A glutamine on one helix of the target, a mobilization protein from Pseudomonadota, is the hub of this site: several residues of the starting nanobody hydrogen-bond to it. The structures here are computer models, so every effect on binding is a prediction.

Target: MATLEQQLAELEQKTARLKDKIKKQDTAEKVVIGGMMLAYARKNPNNAKRLLELMQTELREQDLKRVQRAVSELNLVVGNAELASIGNHQGGNYANT

Starting nanobody: QVQLQESGGGLVQAGGSLRLSCAASERIRGKGVMGWFRQGPGKEREFAAAILTRVGLTYYADSVKGRFTISRDNDKNTVYLQMNSLKPDDTAVYYCAASRTPRGELIRSEEGYDYWGQGTQVTVSS

Computed backbone of the complex, before any changes:
């Protein structure tokens, strides 16, 4: 029969492994949701605008610095859609470029 | 607290270009927005363009889309309005405006802005 000290050590190890599993699952879910949101924003300039507006108001300064590539990409999505809208208004051919 | 100073206005022929500048006395920190409104003779002041200072998202009135471009230089606390293909209907006093707490539904509305410049006259002759 294991000593009380051995039983405590085993419970502490099981707890640590479970906490690590929970953390890994949480991280994986964040990656999936983040990827989904970026893909959704790339497909629809209105969604890109909405995500940029959220990033403007909700991100800490340090996190905003880390996502500048995404910010630039989303602004490009919005800008390209604006140019296509103007081209459609003025004769249409530019809408495909 | 924040003071805004416009420059770059003047007289230009239709089809011409002008670049307006608006310098802020201090950085618009946090969730800042800077923009341009204009008031033509006998008309109410209307939205022209705005930019979210942190992420660079731009907004334009339909009447200026494709002709006007708003941009920013955060190092100089300055925004610019590049105005191309100017028309006589663009004749107005152009006001710079700013807020520290932009609300998405108010970005195109005067009530969304707390700080205002004195205005710069733009006159487009035919």
């Amino acid at each position: 029969m294991a000593t009380l000290e051995q039983q405590l050590a085993e419970l502490e190890q099981k707890t640590a492994r479970l906490k690590d599993k929970i953390k890994k699952q949480d991280t994986a879910e964040k990656v999936v949701i983040g990827g989904m949101m970026l893909a959704y924003a790339r497909k629809n300039p209105n969604n890109a605008k909405r995500l940029l507006e959220l990033m403007q108001t909700e991100l800490r300064e340090q996190d905003l610095k880390r996502v500048q590539r995404a910010v630039s990409e989303l602004n490009l999505v919005v800008g390209n859609a604006e140019l296509a809208s103007i081209g459609n208004h003025q004769g249409g051919n530019y809408a495909n470029t | 607290q924040v003071q805004l100073q416009e420059s770059g206005g003047g007289l230009v022929q239709a089809g011409g270009s002008l670049r307006l500048s608006c310098a802020a006395s201090e950085r618009i920190r946090g969730k800042g927005v800077m923009g341009w409104f204009r008031q033509g003779p006998g008309k109410e002041r209307e939205f022209a363009a705005a930019i979210l200072t942190r992420v660079g998202l731009t907004y334009y009135a339909d009447s200026v889309k494709g002709r006007f471009t708003i941009s920013r230089d955060n190092d100089k606390n300055t925004v610019y309005l590049q105005m191309n293909s100017l028309k006589p209907d663009d004749t107005a006093v152009y006001y710079c405006a700013a807020s520290r707490t932009p609300r998405g539904e108010l970005i195109r509305s005067e009530e969304g802005y707390d700080y205002w410049g004195q205005g710069t006259q733009v006159t487009v002759s035919s």

Both chains are numbered sequentially, without an antibody scheme. The glutamine is target Q56, approached by the binder's CDR1 and CDR2 loops. The starting nanobody is the first working design.

## Design 1

What does G30A/L52Y/L57Y do to binding? It impairs predicted binding. In CDR2, binder L52 rests against target E53 and Q56, and L57 against target K49, L52, E53 and V78; CDR1's G30 grazes Q56. The mutant has no reliable pose. The tyrosines may crowd the helix, but no mutation can be singled out.

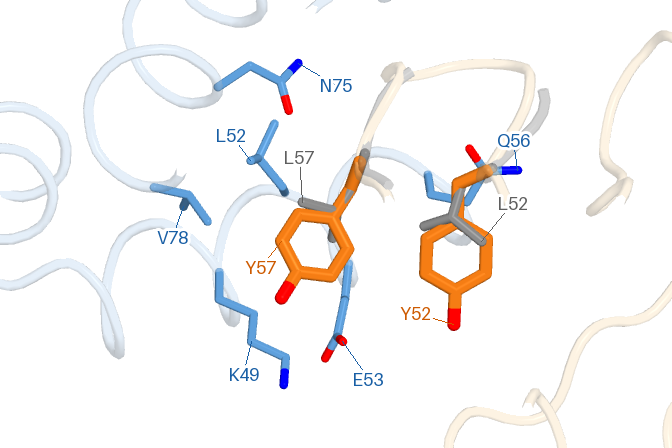
L57Y and L52Y near target K49, L52, E53, Q56 and V78, with old side chains gray, new ones orange and target residues blue. Each close-up shows one of several predicted models, with close polar atoms joined by dashes; only those that persist from model to model count as bonds in the text.

## Design 2

Is R54K worth pursuing? Not for binding, which is predicted to stay about the same. Lysine keeps this CDR2 arginine's hydrogen bonds to target Q56 and L59 but loses its salt bridge to E61, suggesting that the charge pair contributes little.

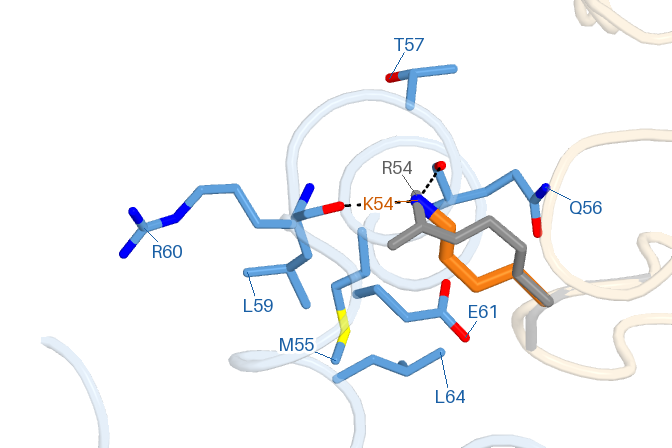
R54K beside target Q56, L59, E61 and L64.

## Design 3

What does L57F do? It weakens predicted binding, leaving no dependable pose. Leucine's niche among target K49, L52, E53 and V78 may be poorly shaped for a flat, rigid ring.

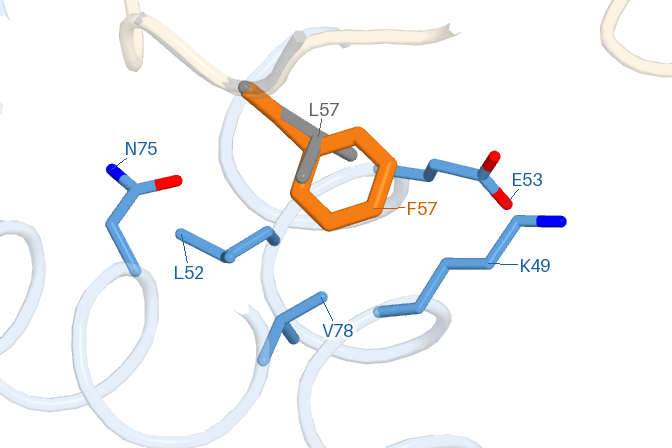
L57F with target K49, L52, E53 and V78.

## Design 4

Is the binder improved by G30S/R54L/P102S? It appears so, by a large predicted margin, and this becomes the working design. The pose shifts. Binder L54 gives up arginine's salt bridge and side-chain hydrogen bonds to lie against target Q56, L59, E61 and L64, a partly nonpolar patch that plausibly suits leucine.

Binder S30 touches target E61 and bonds to Q56 through its backbone, while K31 gains hydrogen bonds to the backbone of target Q56 and L59. In CDR3, S102 just reaches target Q56 and T57. The credit belongs to the mutations as a set.

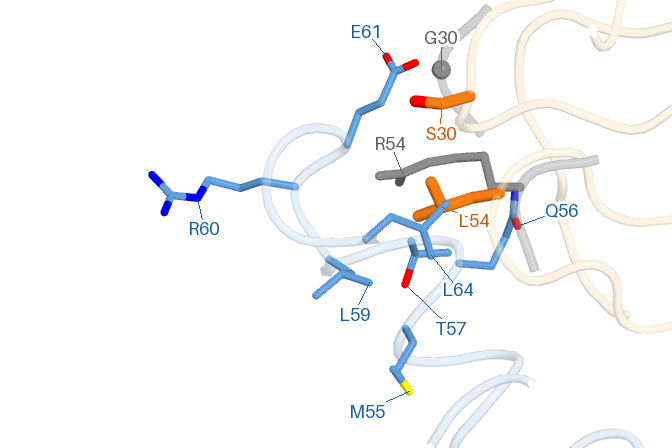
R54L and G30S near target Q56, L59, E61 and L64.

## Design 5

Briefly, R27G/L52I/T53G and binding? The prediction is far worse, with no trustworthy pose. Binder R27 had paired with target E61, while binder L52 and, faintly, T53 touched Q56. New glycines could loosen the loops, and isoleucine's branching could disturb packing, but these effects are inseparable here.

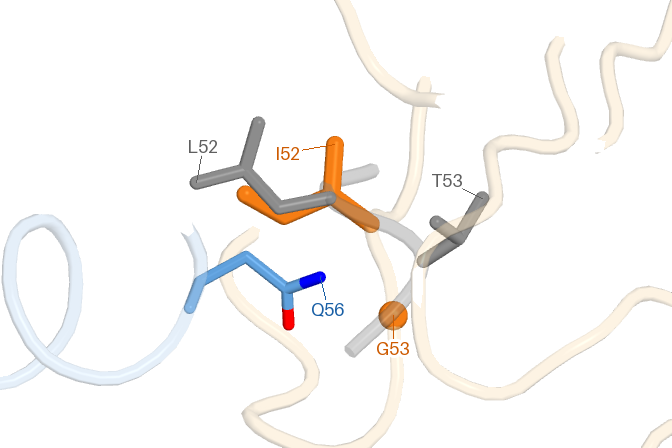
L52I and T53G beside target Q56.

## Design 6

How does K31Y/L52S/L54I affect binding? It greatly impairs predicted binding, and no convincing pose emerges. All three original residues contact target Q56, with binder K31 also bonding to the backbone of target T57 and L59. Disturbing so much around the hub may be too much at once.

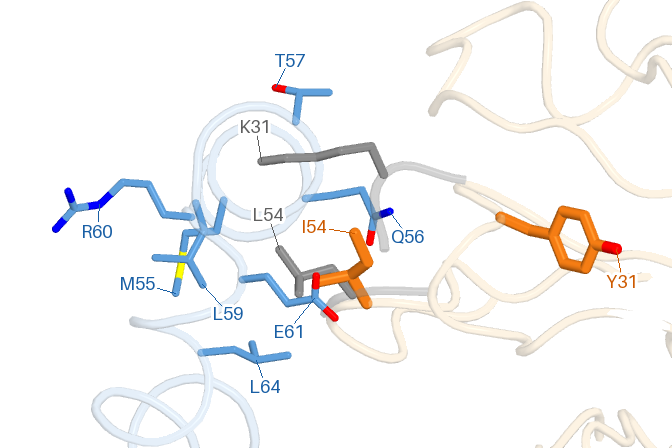
L54I and K31Y near target Q56, T57, L59 and L64.

## Design 7

Is G56N worth pursuing? Not for binding; the prediction hardly moves. Glycine and asparagine at this CDR2 position both merely brush target N75, so the added amide finds no partner.

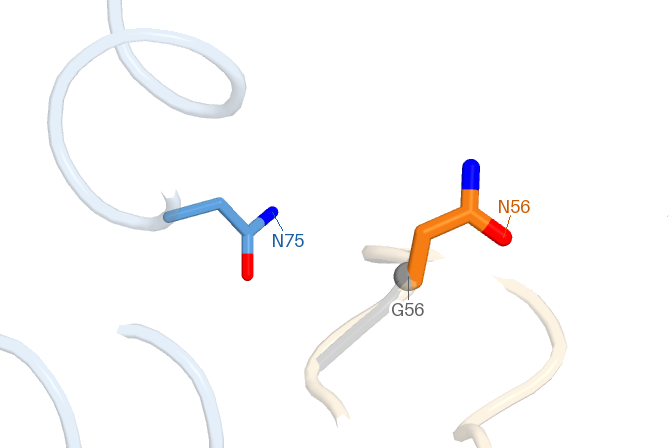
G56N next to target N75.

## Design 8

What does L57F do in the current working design? It weakens predicted binding. Phenylalanine still meets target K49, L52 and V78 but loses leucine's contact with E53. Together with design 3, this suggests that shape matters here beyond hydrophobicity.

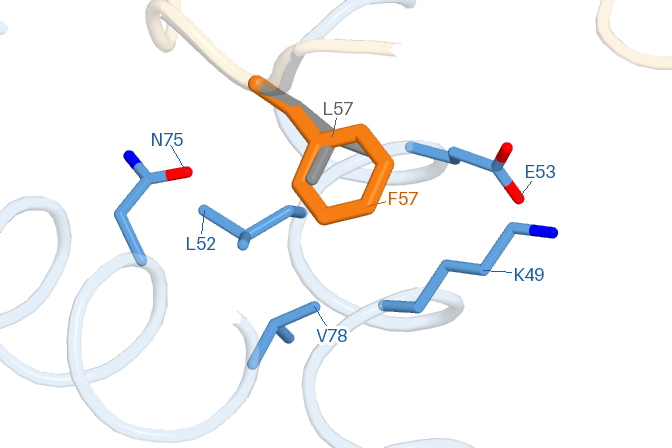
L57F among target K49, L52, E53 and V78.

## Design 9

Is the binder improved by R27H? It appears not; predicted binding holds steady. Histidine in CDR1 loses arginine's salt bridge to target E61 and makes no lasting contact. As in design 2, pairing a charge with E61 seems dispensable.

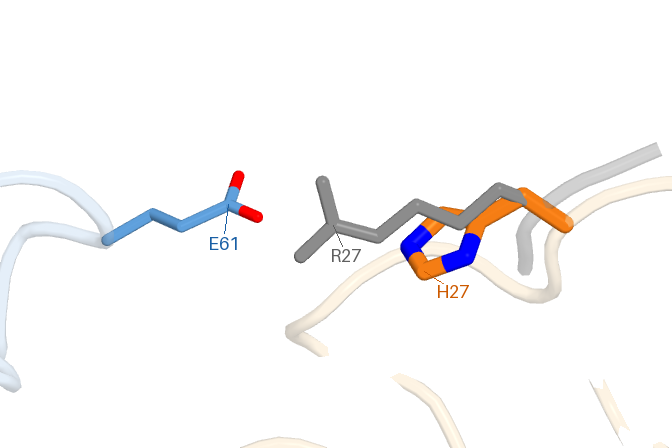
R27H and target E61.

## Design 10

Briefly, T53N and binding? It improves in the model, and N53 joins the working design. Both threonine and asparagine only skim target Q56, so their contacts do not explain the gain. Binder S102 acquires a hydrogen bond to Q56, hinting at an indirect effect on the loops.

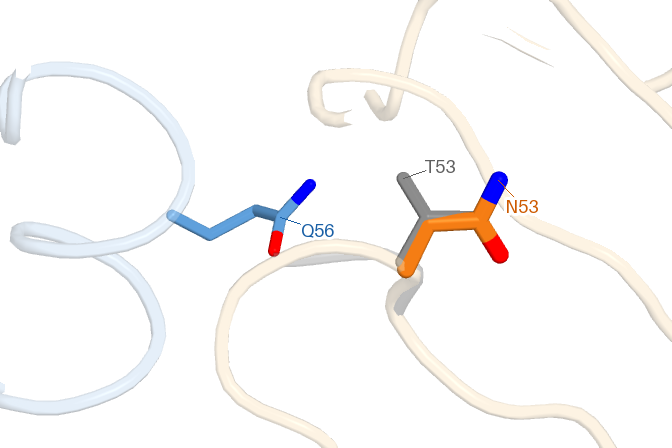
T53N beside target Q56.

## Design 11

How does S102N affect binding? It leaves predicted binding about the same. Asparagine leans on target Q56 without serine's hydrogen bond, and binder S30 loses a hydrogen bond to target E61. Neither bond looks essential, so the S102 bond is a doubtful explanation for design 10.

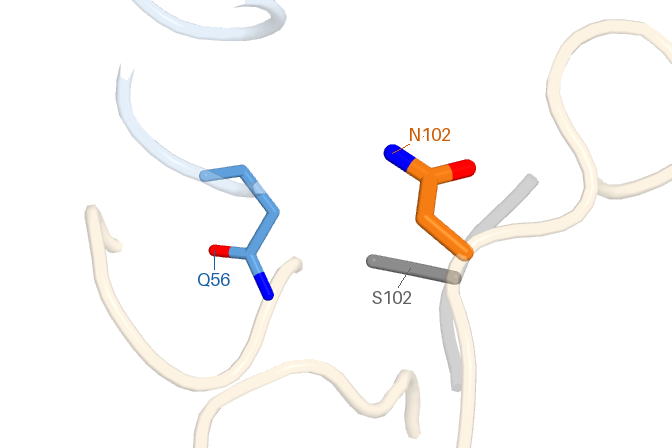
S102N beside target Q56.

## Design 12

Is G104I worth pursuing? Yes, it is predicted to bind better and enters the working design. Glycine at this CDR3 position makes no steady contact, whereas isoleucine settles against target E53 and T57. Even polar residues have nonpolar carbons, and covering them probably supplies the gain.

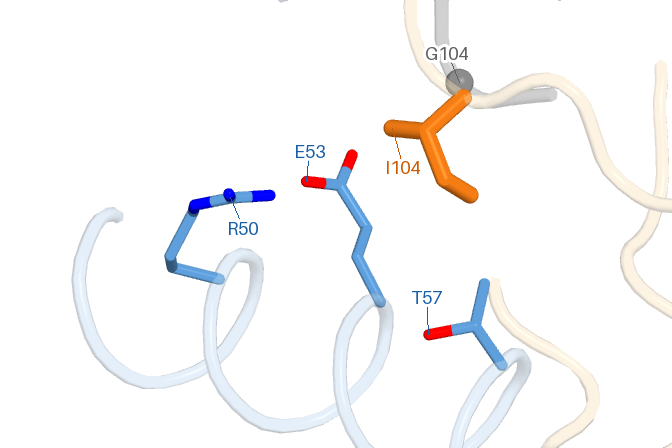
G104I with target R50, E53 and T57.

## Design 13

What does L52S do to binding? It weakens it in the model. Serine stays against target Q56 and adds a hydrogen bond to it. Binder V55 and S102 also gain contacts, though I104 loses target T57. Leucine's larger nonpolar surface is apparently worth more than the added bonds.

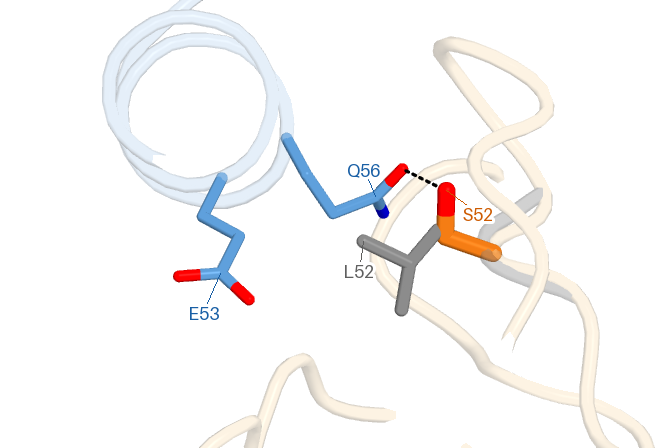
L52S near target E53 and Q56.

## Design 14

Is the binder improved by S30G/G32N/G56N? It appears not; predicted binding worsens and the pose moves. Binder G30 loses serine's hydrogen bonds to target Q56 and E61, while N32 keeps glycine's backbone bond to Q56 and N56 still grazes target N75.

Despite new contacts from binder N53 and V55, K31 loses its bonds to target Q56 and L54 leaves target L59. Since G56N alone was neutral, the CDR1 mutations are the likelier cause.

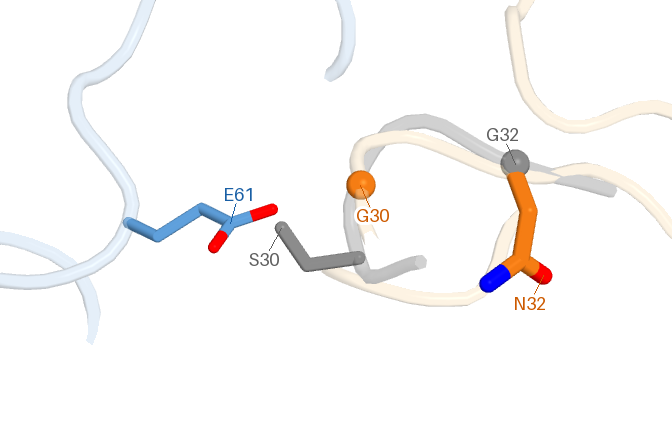
S30G and G32N with target E61.

## Design 15

Briefly, L52N/V55F/R108A and binding? It is predicted to be much poorer, with no credible pose. Binder L52 had covered target Q56, V55 had nestled against target L52, M55 and Q56, and CDR3's R108 had sat near the like-charged target K49. Lost nonpolar packing or an oversized ring may outweigh any relief of repulsion.

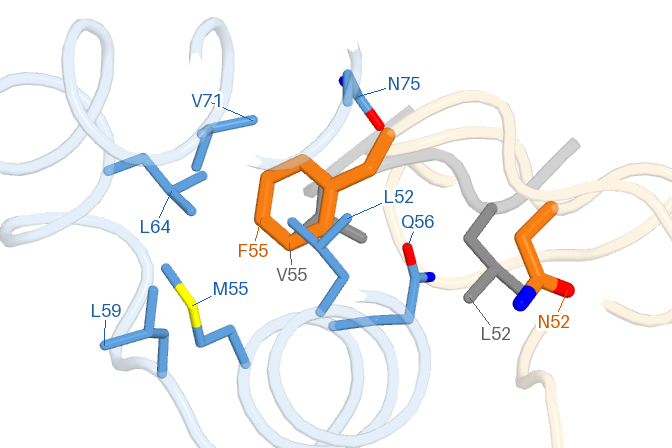
V55F and L52N near target L52, M55, Q56 and N75.

## Design 16

How does S30G/L54R/R108E affect binding? It impairs predicted binding. Binder R54 regains its salt bridge to target E61, but G30 loses contact with E61, and K31 no longer bonds to the backbone of target Q56 and L59. Binder E108 removes the like-charge pairing with target K49 without forming a steady contact. The result supports keeping S30 and L54, without separating their roles.

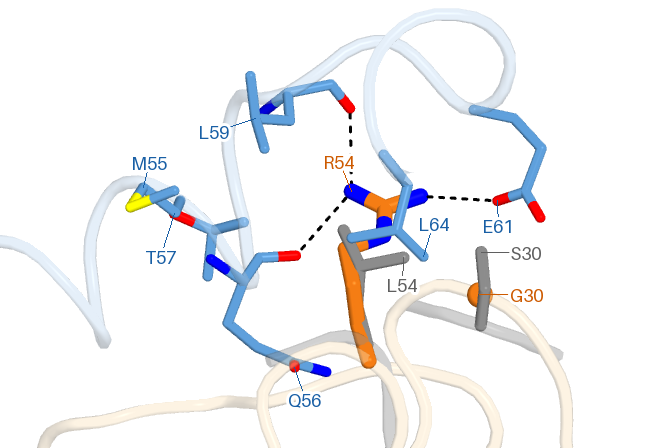
L54R and S30G near target Q56, L59, E61 and L64.

## Design 17

Is K31H worth pursuing? Not for binding, where the prediction is little changed. Histidine keeps the main-chain bond to target Q56, the contact with T57 and a hydrogen bond to the backbone of L59. That seems sufficient, even without lysine's bonds to the backbone of target Q56 and T57.

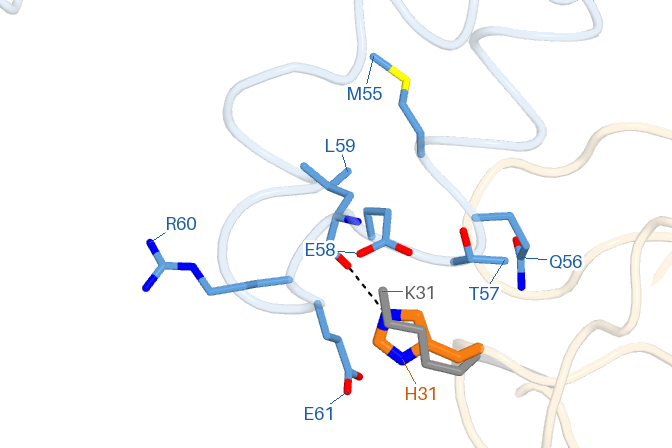
K31H with target Q56, T57 and L59.

## Design 18

What does V55Y/Y59R/R108S do to binding? It sharply weakens predicted binding and displaces the pose. Binder Y55 reaches target V71 but loses valine's contacts with target L52 and N75. Binder R59 swaps tyrosine's hydrogen bond to target E53 for a salt bridge, yet lies near the positive target R50.

Binder S108 has no steady contact, S30 loses target Q56 and E61, and binder E105 approaches the like-charged target E58. A bulky ring at 55 may force the move, though no design tests it alone.

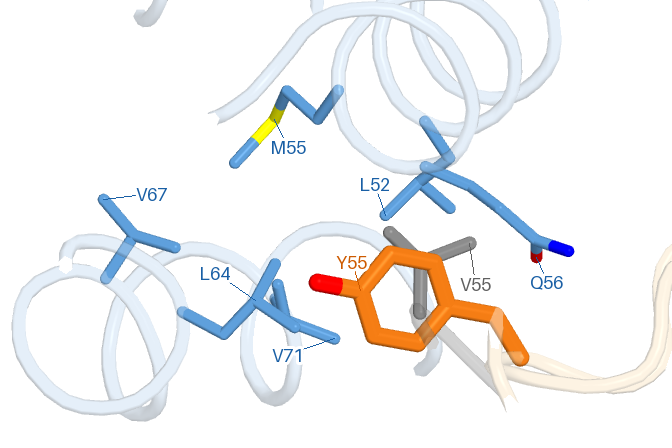
V55Y near target L52, M55, Q56 and V71.

## Design 19

Is the binder improved by K31L? It appears not; predicted binding declines. The pose shifts, leucine retains none of lysine's contacts with target Q56, T57 and L59, and neighboring S30 loses its hold too. Since histidine is tolerated, this position probably needs a side chain that can donate a hydrogen bond.

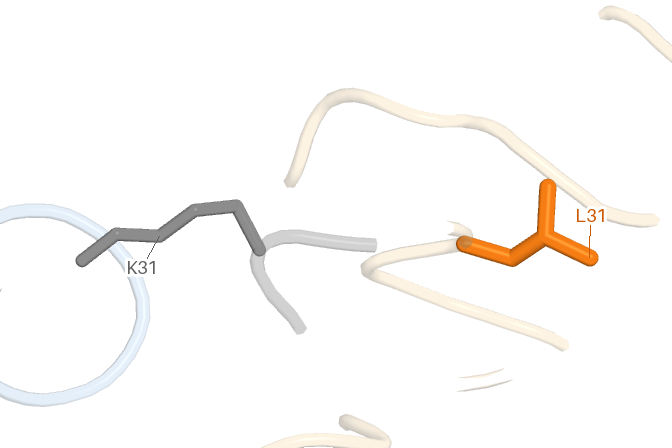
K31L, with the old binder laid onto the new pose and no target residue close enough to draw.

## What the target favors

The best design is design 12, carrying G30S/T53N/R54L/P102S/G104I. Its modeled interface is confident, and it is predicted to bind far better than the start.

Final nanobody: QVQLQESGGGLVQAGGSLRLSCAASERIRSKGVMGWFRQGPGKEREFAAAILNLVGLTYYADSVKGRFTISRDNDKNTVYLQMNSLKPDDTAVYYCAASRTSRIELIRSEEGYDYWGQGTQVTVSS

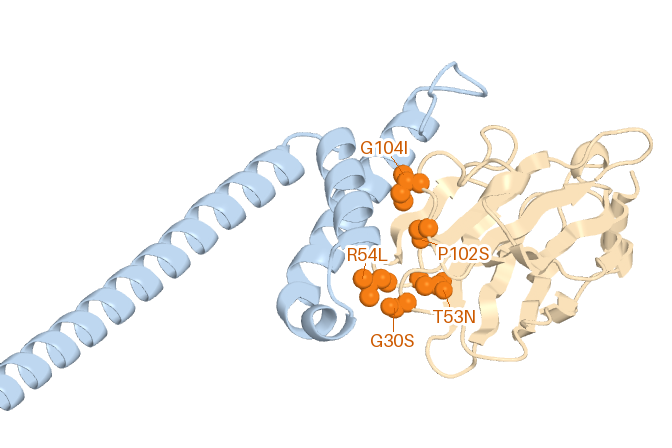
The final complex, with the target pale blue, the binder pale orange and side chains that differ from the start as orange spheres.

The predictions favor surrounding target Q56 with backbone hydrogen bonds from binder positions 30, 31, 32, 54 and 55. In CDR1, they favor serine at 30 and a donor, lysine or histidine, at 31 to meet the target backbone around L59. Asparagine is preferred to threonine at 53, for unclear reasons.

Around that polar center, they favor aliphatic side chains: binder L52 on target Q56, L54 toward target L59 and L64, V55 against target L52 and M55, L57 between target K49 and V78, and I104 over target E53 and T57. Binder Y59 adds a hydrogen bond to target E53. The evidence for S30, L54, V55 and Y59 comes mainly from combined mutations.

Salt bridges to target E61 appear to offer little. The predictions argue against serine at binder position 52, leucine at 31, and aromatic rings at 57 and, less certainly, at 55.